Designing a minibinder against a TetR family regulator

The surface this binder covers is built mostly from helices, with a few loop residues among them, and mixes aliphatic and aromatic side chains with polar and charged ones. It belongs to a TetR family transcriptional regulator from Rubritalea, and the sequence used may be just one domain of that protein.

Target sequence: MNRDSEISLEATDRRSRKREEKRQTIIAAAERIFHEKDLSHISMEEIAREADVAAGTLYNYFPGKEALFLEVFVNKLTPLFDEALAEWESDAPFKEKLRLVVNLHMSFIHSHKGFYEFLMTLGQPDFTAPGPFTGLVELCEGYLTRQTRAFERAQKSGEISNTLSPKFLARALRSLCWGMATEAVNRRKTQDLDSEVEPILELFWKGITQ

Starting binder, 72 residues: SRLDRLLRSYYRLLSRNFSPRLADTFYRFVRAKLRRHREESDDDDDDDEEDSIRLAVRYFFNFLRFILYFFF

Backbone model:
């Protein structure tokens, strides 16, 4: 290949890195605004001002605030799941594992209430049809399997009762926490979620120990 | 196109944060749904890229809500 082709490739690579850097700057600006305000009260112009770009430039990267909001939210989920799995698989006493995991999720919702509130405005989707969510189910089953093993090990060690299946107990914990979080968001009382960690833990712990 | 860039962005996001297999499955799903949407519309404004973008974003948000439920 001649010199002109090599120069063109390097220029293309440089433009791609520069575009990605600008994109990340916009995401960081959006994250600051989404932390402070409801998505419904935020405009693309406001995000553009925070990112120090023209509104037209912003639209070249993101078709709307919902698309931008989604990317911010996904980036925050991965550390949450990684930390929860590490705790489930740790050597900590099982009650402390429960406390940390419940606290992780409740604190996440409290700190990101705008994200959670927006998700709840989408209505109640019916995910019963299999189809294209097969890969998602596989991801969730990996987490669910490792969570269930933590319950199973706690039963074998005698830390908790072995009268109910570990899969049922894991599902019961998720259902309880999801229900409390959903109700808090629907009633706009997400500030109470952090204070509910210990009552939820106490209720659940009594149910899984004699 | 704006739609193509958005879907590739979502593909990279899902692949980086979860897995390439999941990203491919979701990408194929959204493409199929967008194709059927255009065919069912069958009118003069079936080129509206804004409608396709809006639908793609909505499918992706529902996908995330499903994930969040299972990772409590």
């Amino acid at each position: 290949m001649n010199r002109d082709s090599e120069i063109s490739l390097e220029a293309t690579d440089r433009r791609s890195r520069k575009r990605e850097e600008k994109r990340q700057t916009i995401i960081a600006a959006a994250e600051r605004i989404f932390h402070e305000k409801d998505l419904s009260h935020i405009s693309m112009e406001e995000i553009a001002r925070e990112a120090d770009v023209a509104a037209g430039t912003l639209y070249n990267y993101f078709p709307g605030k919902e698309a931008l909001f989604l990317e911010v939210f996904v980036n925050k989920l991965t550390p949450l799941f990684d930390e929860a799995l590490a705790e489930w698989e740790s050597d900590a006493p099982f009650k402390e594992k429960l406390r940390l995991v419940v606290n992780l999720h409740m604190s996440f919702i409290h700190s990101h209430k705008g994200f959670y509130e927006f998700l709840m405005t989408l209505g109640q989707p019916d995910f019963t049809a299999p189809g294209p969510f097969t890969g998602l189910v596989e991801l969730c089953e990996g987490y669910l399997t490792r969570q269930t093993r933590a319950f199973e090990r706690a039963q074998k060690s005698g830390e908790i009762s072995n009268t109910l299946s570990p899969k049922f107990l894991a599902r019961a914990l998720r259902s309880l926490c999801w229900g409390m979080a959903t109700e808090a968001v629907n009633r706009r009382k997400t500030q109470d979620l952090d204070s509910e960690v210990e009552p939820i833990l106490e209720l659940f712990w009594k149910g899984i120990t004699q | 196109s704006r739609l193509d860039r958005l879907l590739r962005s979502y593909y990279r996001l899902l692949s980086r944060n979860f897995s390439p297999r999941l990203a491919d499955t979701f990408y194929r799903f959204v493409r199929a749904k967008l194709r059927r949407h255009r065919e069912e519309s069958d009118d003069d404004d079936d080129d509206d890229e804004e409608d396709s973008i809006r639908l793609a974003v909505r499918y992706f948000f529902n996908f995330l809500r499903f994930i969040l439920y299972f990772f409590f």

Every complex described here is a computed model, and every binding outcome is a prediction drawn from such models. Each design adds substitutions to the incumbent, the best binder so far, and they carry forward only if that design becomes the new incumbent. Substituted residues always belong to the binder, and the residues they touch belong to the target.

Design 1 makes Thr25→Glu/Phe29→Tyr/Phe71→Ser, in helices 2 and 3. The starting binder has no reliable placement on the target, so the old residues have no assignable contacts. These substitutions likely favor complex formation by a wide margin, and the design becomes the incumbent. Glu25 hydrogen-bonds to target Thr134 and the backbone of Thr134 and Gly135, Tyr29 rests on target Pro132 and Phe133, and Ser71 hydrogen-bonds to target His105. Such directional bonds may fix the binder's position, though no single substitution can be credited.

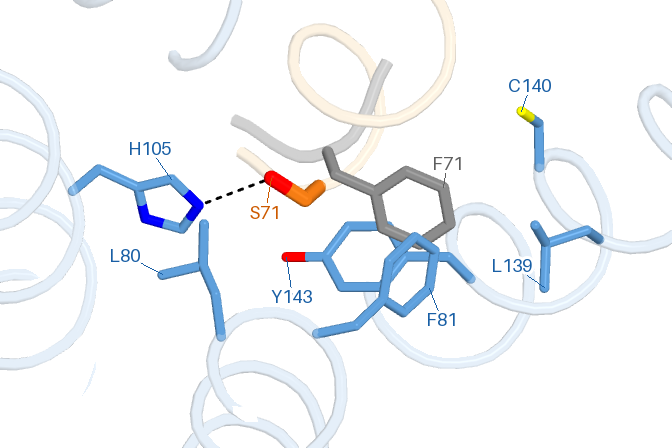
Phe71→Ser near target Phe81, His105 and Tyr143, with the old side chain gray, the new one orange and target residues blue. Dashes in these pictures mark polar contacts in a single prediction; the text follows the consensus of the predictions, so the two can differ.

Design 2 makes Phe18→Thr/Phe63→Tyr/Leu64→Ile. Phe18, in helix 1, touches target Leu139; in helix 3, Phe63 touches Phe133 and Leu136, and Leu64 touches Val74 and Leu77. The modeled complex seems more loosely bound. Tyr63 and Ile64 keep the old partners, but Thr18 makes no lasting contact, so the lost ring at position 18 is a plausible cause.

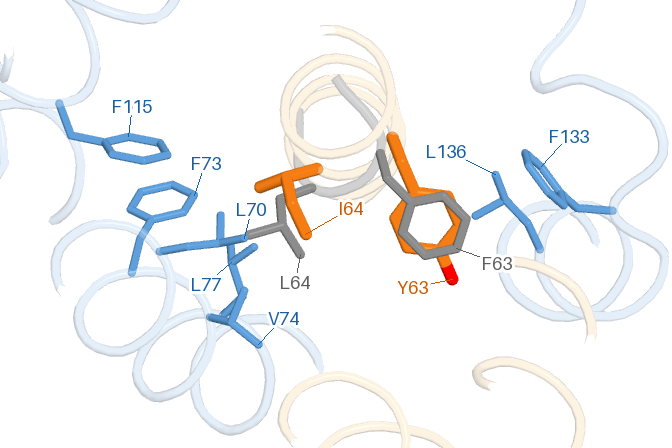
Leu64→Ile/Phe63→Tyr with target Val74, Leu77, Phe133 and Leu136.

Design 3 makes Phe61→Lys/Ser71→Asp. Phe61, in helix 3, lies among target Phe69, Leu70, Phe115, Phe118, Leu119 and Leu122, while Ser71 meets Phe81, His105 and Tyr143. The pair is predicted to be affinity-reducing. Lys61 loses target Phe69 and Phe115, and Asp71 still bonds to His105. Both put charge beside nonpolar groups, where shedding water is probably costly.

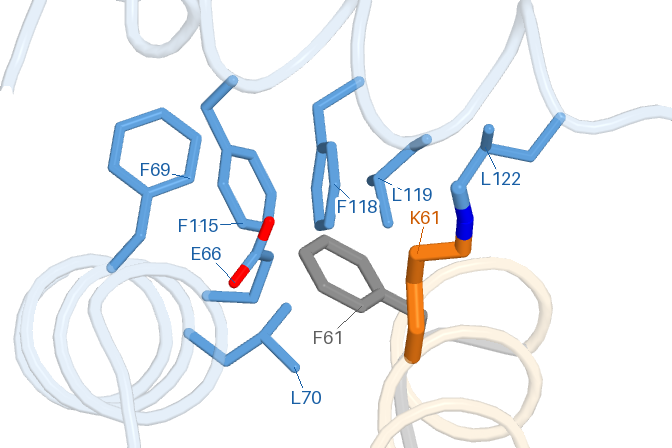
Phe61→Lys among target Phe69, Leu70, Phe115 and Phe118.

Design 4 makes Leu68→Asn/Ser71→Leu. Leu68, in helix 3, touches target Leu77, Tyr116 and Trp178, and Ser71 bonds to His105. With both applied, predicted binding is reduced. Leu71 gains target Leu139 and Cys140 but gives up His105, while Asn68 bonds to Tyr116 and loses Leu77. A polar residue at 68 may cost more than the added packing at 71 returns.

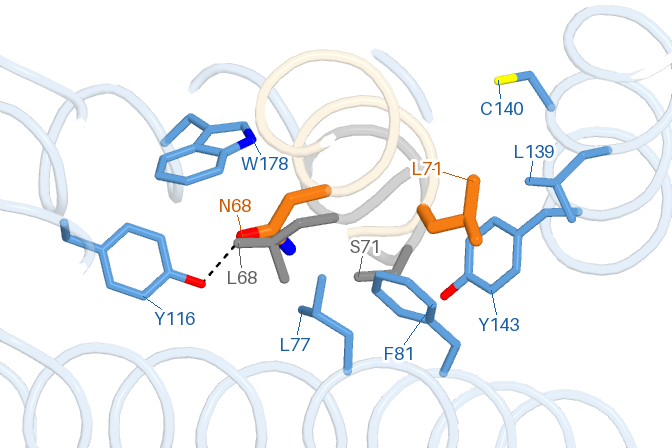
Leu68→Asn/Ser71→Leu with target Leu77, Phe81, Tyr116 and Trp178.

Design 5 makes Ser71→Met/Phe72→Met. Ser71 sits against target Phe81 and His105, and the terminal Phe72 against His105, Arg174, Cys177 and Trp178. With both methionines, the binder's affinity is expected to rise, and this becomes the incumbent. Met71 spans target Phe81, Leu139, Cys140 and Tyr143 while keeping a backbone bond to His105, and Met72 retains most of the old packing. A flexible nonpolar chain probably fills the space at 71 better than serine does, although its effect is not isolated.

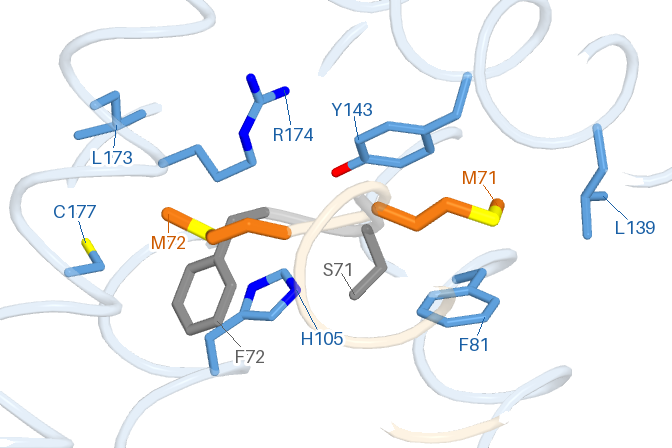
Ser71→Met/Phe72→Met with target Phe81, His105, Tyr143 and Cys177.

Design 6 makes Glu25→Tyr/Phe66→Trp. Glu25 bonds to target Thr134 and Gly135, and Phe66, in helix 3, touches Phe127 and Leu136. The pair likely disfavors complex formation strongly. Trp66 adds target Pro125 and Phe133, while Tyr25 loses the glutamate's bonds and bonds to the backbone of Gly131 instead. Binder Asn17 also loses its hydrogen bonds. Extra aromatic surface seems a poor exchange for these polar links.

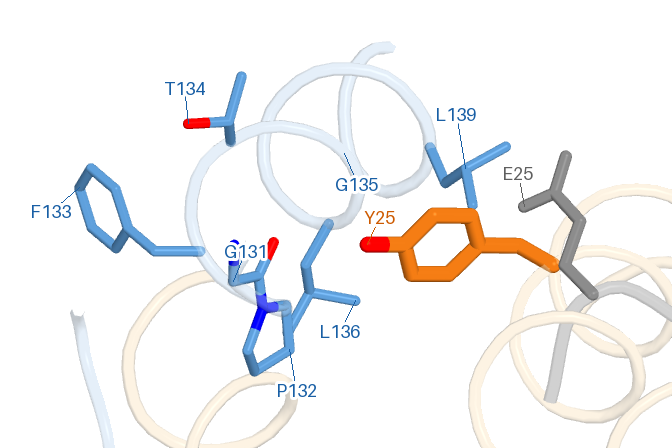
Glu25→Tyr beside target Gly131, Pro132, Thr134 and Gly135.

Design 7 makes Glu25→Ile/Met71→Tyr, replacing the carboxylate at target Thr134 and the methionine against Phe81 and Tyr143. The modeled complex seems far more loosely bound. The binder has no dependable position, so contacts cannot explain the result, though an isoleucine side chain cannot make the glutamate's hydrogen bonds.

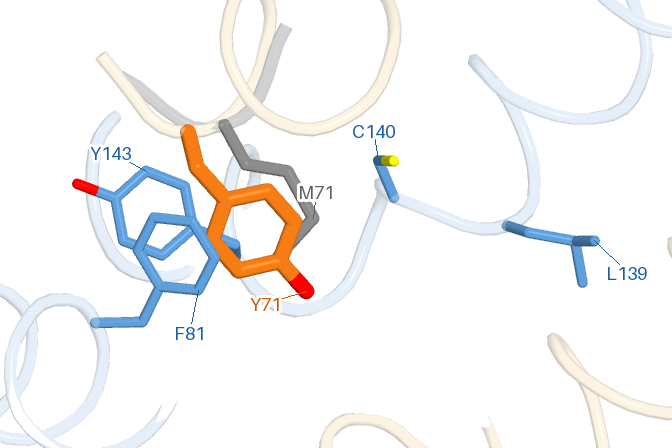
Met71→Tyr with target Phe81, Leu139, Cys140 and Tyr143.

Design 8 makes Arg16→Phe/Ile67→Gly. Arg16, in helix 1, forms a salt bridge with target Glu71 and lies near Arg23; Ile67, in helix 3, touches Phe81, Leu136 and Leu139. The prediction is strongly affinity-reducing, and no trustworthy arrangement emerges. The missing salt bridge may matter, as may glycine, which offers no side chain and tends to destabilize helices.

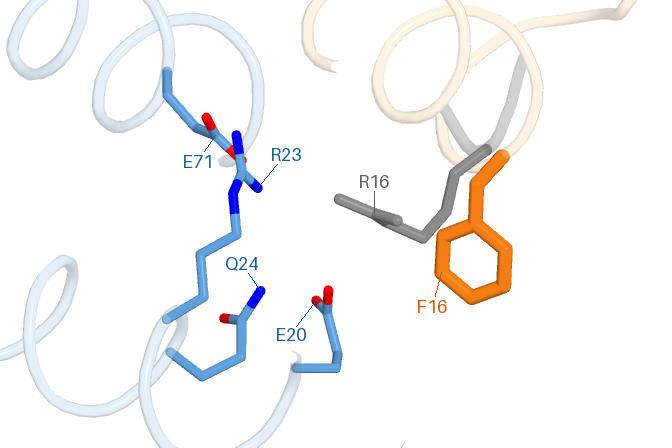
Arg16→Phe laid onto the incumbent's pose, near target Glu20, Arg23 and Glu71.

Design 9 makes Leu6→Phe/Leu13→Phe in helix 1. Leu6 touches target Pro63, and Leu13 touches Glu71 and Val74. With these applied, predicted binding is greatly reduced. The model cannot place the binder with confidence, so crowding by the larger rings is only a guess.

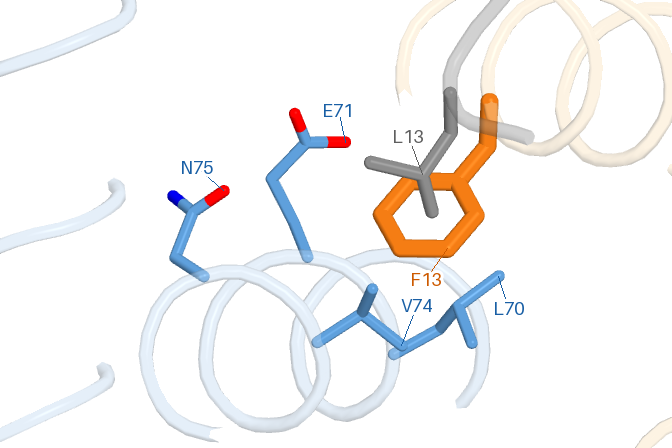
Leu13→Phe near target Leu70, Glu71, Val74 and Asn75.

Design 10 makes Glu25→Tyr/Leu64→Phe. Glu25 bonds to target Thr134 and Gly135, and Leu64 now lies against Phe73, Val74 and Phe115. Should the binder carry both, its computed affinity falls sharply. Its placement is too uncertain to read contacts, but Tyr25 is shared with design 6, which casts further suspicion on removing the glutamate.

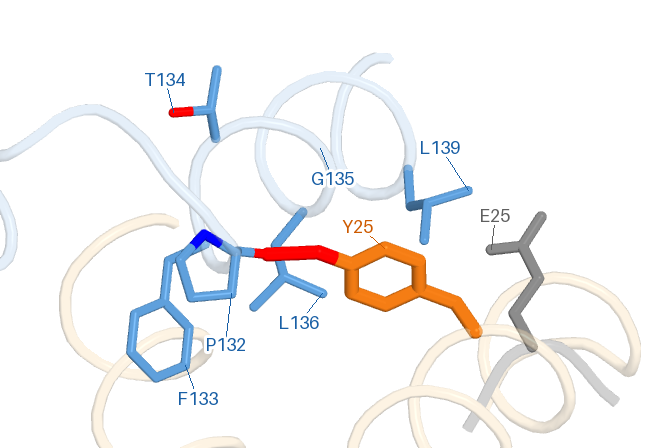
Glu25→Tyr with target Phe133, Thr134, Gly135 and Leu136.

Design 11 makes Phe61→Gln/Arg65→Phe/Met72→Asn. Phe61 occupies the patch around target Phe118. Arg65, in helix 3, bonds to the backbone of target Leu119 and touches Pro125, Phe127 and Trp178, and Met72 touches His105, Arg174 and Cys177. Together the changes likely disfavor complex formation heavily. No clear binding mode remains to explain this, though two nonpolar contact residues have become polar amides.

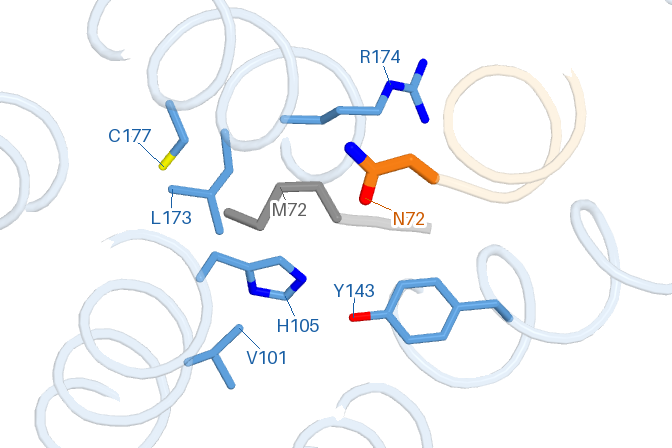
Met72→Asn laid onto the incumbent's pose, near target His105, Arg174 and Cys177.

Design 12 makes Phe60→Lys/Phe61→Gln. Phe60 covers target Leu70 and Val74, next to Phe61 in its hydrophobic patch. The modeled complex seems more loosely bound. Lys60 keeps only target Leu70, and Gln61 loses Phe69 and Phe115 while bonding to Thr121 and the backbone of Phe118. The new hydrogen bonds apparently do not repay putting polar groups on an oily surface.

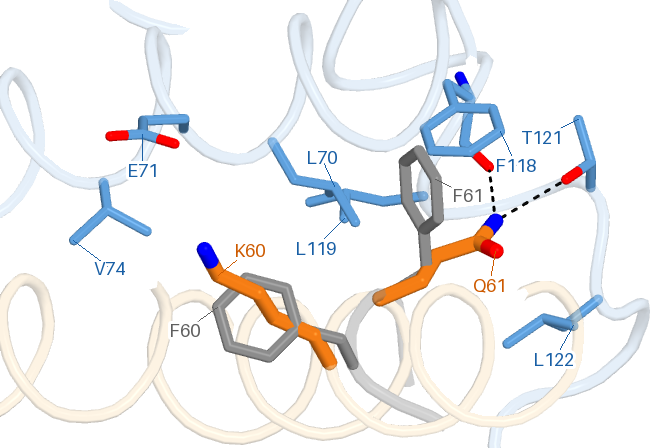
Phe60→Lys/Phe61→Gln with target Leu70, Val74, Phe118 and Thr121.

Design 13 makes Glu25→Thr/Tyr29→Phe/Met72→Phe. Glu25 holds target Thr134 and Gly135, Tyr29 touches Phe133, and Met72 lies by His105 and Cys177. The set is predicted to be strongly affinity-reducing, and the binder loses its defined position. This sequence is the starting one except for Met71, which suggests that Met71 alone cannot secure the interface.

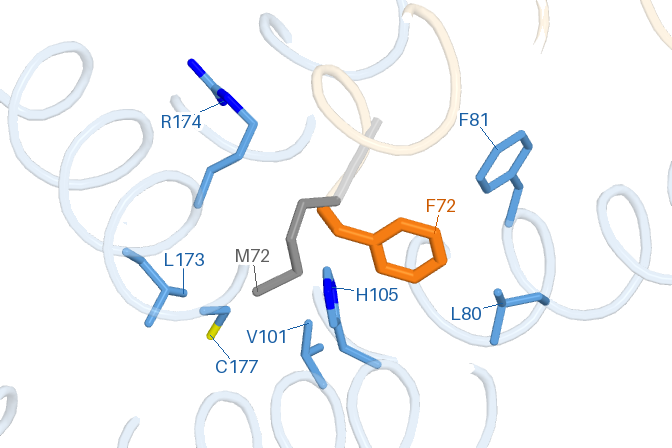
Met72→Phe near target His105, Arg174 and Cys177.

Design 14 makes Glu25→Phe/Phe26→Ile/Arg58→Lys. Glu25 bonds to target Thr134, its neighbor Phe26 grazes Phe133, and Arg58, in helix 3, bonds to the backbone of Leu122. With these applied, modeled binding is much reduced. Phe25 and Ile26 both reach target Leu136, but Lys58 scarcely meets Leu122, and binder Arg21 lets go of Thr134. Again, nonpolar contact seems unable to replace the hydrogen bonds around target Thr134.

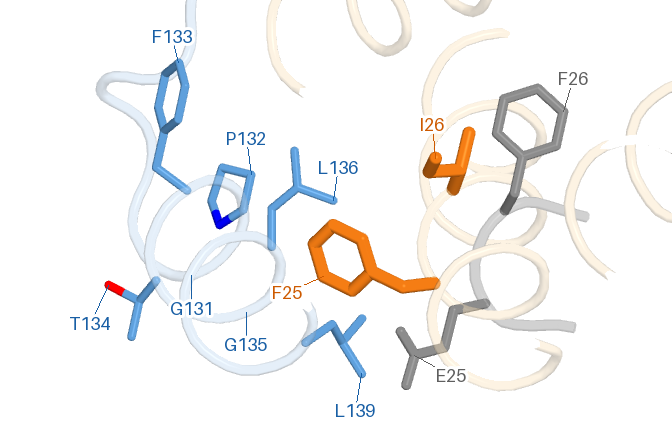
Glu25→Phe/Phe26→Ile beside target Pro132, Thr134, Leu136 and Leu139.

Design 15 makes Phe61→Ala/Arg65→Tyr. Phe61 fills the patch around target Leu70 and Phe118, and Arg65 bonds to the backbone of Leu119 while lying along Pro125, Phe127 and Trp178. Should the binder carry both, its affinity is predicted to rise, and this becomes the incumbent. Ala61 touches just target Leu70 and Phe118, and Tyr65 rests against Leu119, Pro125 and Trp178. A ring may suit these nonpolar neighbors better than a charge does. Alanine, unlike the lysine and glutamine tried at 61, stays nonpolar, although the two substitutions cannot be judged separately.

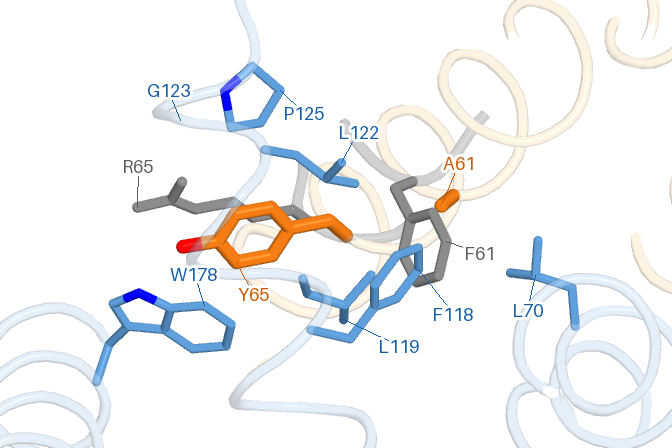
Phe61→Ala/Arg65→Tyr with target Leu70, Phe118, Pro125 and Trp178.

Design 16 makes Leu13→Lys/Arg21→Asn/Met72→Asp. Leu13 touches target Glu71 and Val74; Arg21, in helix 2, bonds to Thr134 and pairs with Glu138; Met72 now touches His105, Ile109, Cys177 and Trp178. The changes likely disfavor complex formation. Lys13 gains a salt bridge to target Glu71, but Asn21 only brushes Gly135 and Asp72 keeps only His105. Those losses probably outweigh the gain.

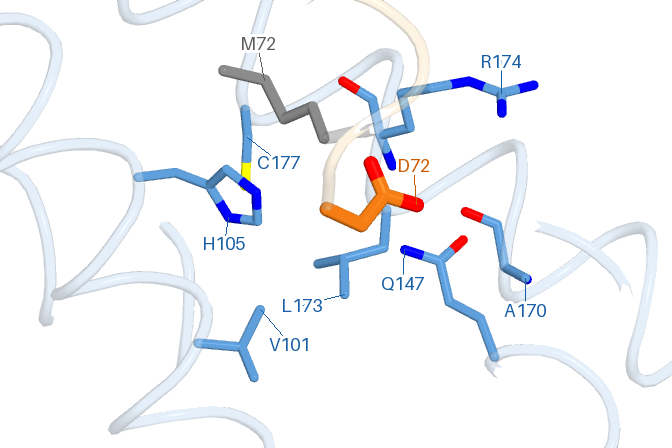
Met72→Asp near target His105, Arg174 and Cys177.

Design 17 makes Leu13→Asn/Leu22→Arg. Leu13 lies on target Glu71 and Val74, and Leu22, in helix 2, on Leu136 and Leu139. The modeled complex seems far more loosely bound. Asn13 bonds to target Glu71 and Arg22 to the backbone of Gly135, but Arg22 leaves Leu136, and binder Arg21 loses its bond to Thr134. A charge at 22 may disturb both the packing and the neighboring polar network.

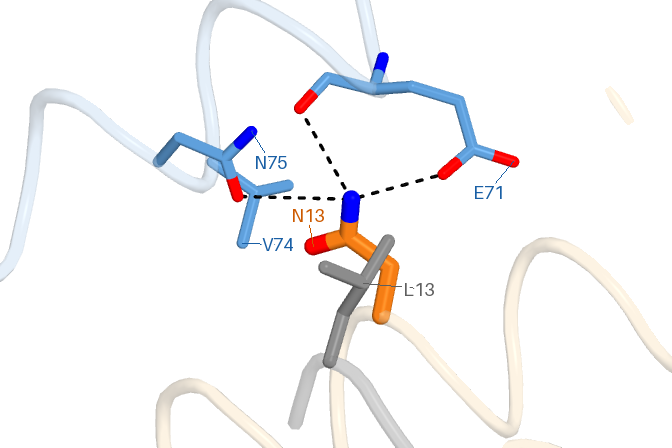
Leu13→Asn with target Glu71, Val74 and Asn75.

Design 18 makes Asn62→Gln/Ile67→Leu/Met71→Phe in helix 3. Asn62 touches target Leu122 and Pro125, while Ile67 and Met71 share Phe81 and Leu139. The prediction is roughly affinity-neutral, and the incumbent stays. Gln62 adds a bond to the backbone of target Leu122, Leu67 shifts toward Leu77, and Phe71 keeps the methionine's partners. Each substitution preserves its chemical class, which may explain the tolerance.

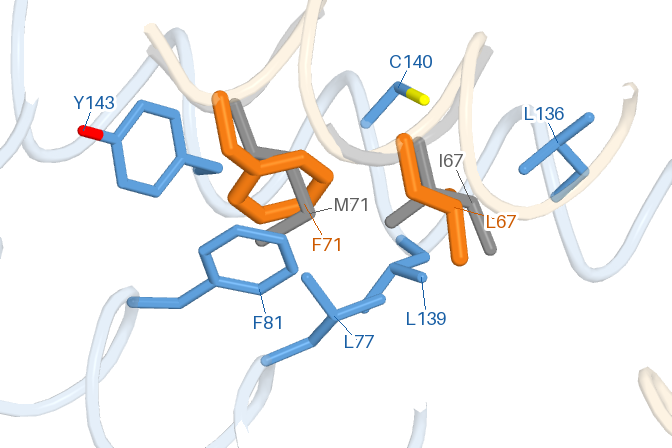
Ile67→Leu/Met71→Phe with target Leu77, Phe81, Leu139 and Tyr143.

The best design overall is design 15, which differs from the start by Thr25→Glu/Phe29→Tyr/Phe61→Ala/Arg65→Tyr/Phe71→Met/Phe72→Met. Its interface is confidently modeled, and its predicted binding is far better than that of the starting binder.

Final sequence: SRLDRLLRSYYRLLSRNFSPRLADEFYRYVRAKLRRHREESDDDDDDDEEDSIRLAVRYFANFLYFILYFMM

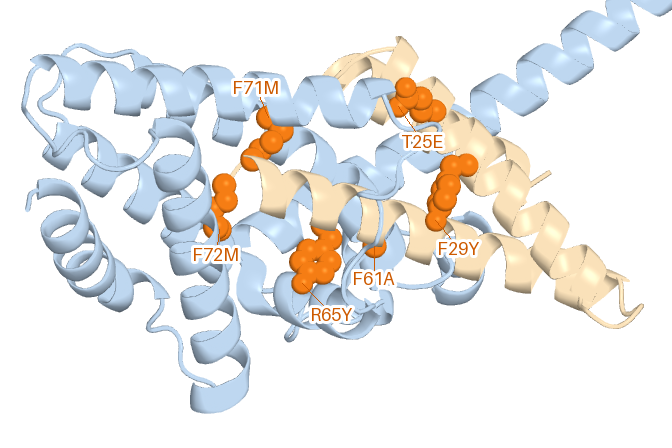
The whole final complex, with the target pale blue, the binder pale orange and side chains that differ from the start as orange spheres.

The predictions favor a largely nonpolar helix 3 on this target. Binder Phe63, Leu64, Phe66, Ile67 and Leu68 cover a surface that includes target Leu77, Phe81, Phe127, Leu136 and Trp178. Small, nonpolar Ala61 works alongside aromatic Tyr65. Position 71 accommodates methionine or phenylalanine against target Phe81 and Tyr143, and Met72 suits the site by target His105 and Cys177.

They also favor polar anchors beside that core. Binder Glu25 bonds to the target backbone from Thr134 to Leu136, supported by Arg21 on target Glu138, Tyr29 on Phe133, and nonpolar Phe18 and Leu22 on Leu139. In helix 1, Leu13 rests on target Val74 and Asn17 bonds to Asn75.

The changes to avoid are replacing Glu25, which always accompanies a large predicted loss, replacing Leu13, stripping the side chain from 67, and putting polar or charged residues at 18, 22, 60, 61, 68 or 72. Because every design changes more than one residue, these preferences are inferences from combinations. Across them, a new hydrogen bond or salt bridge seldom improves predicted binding when it comes at the expense of nonpolar packing.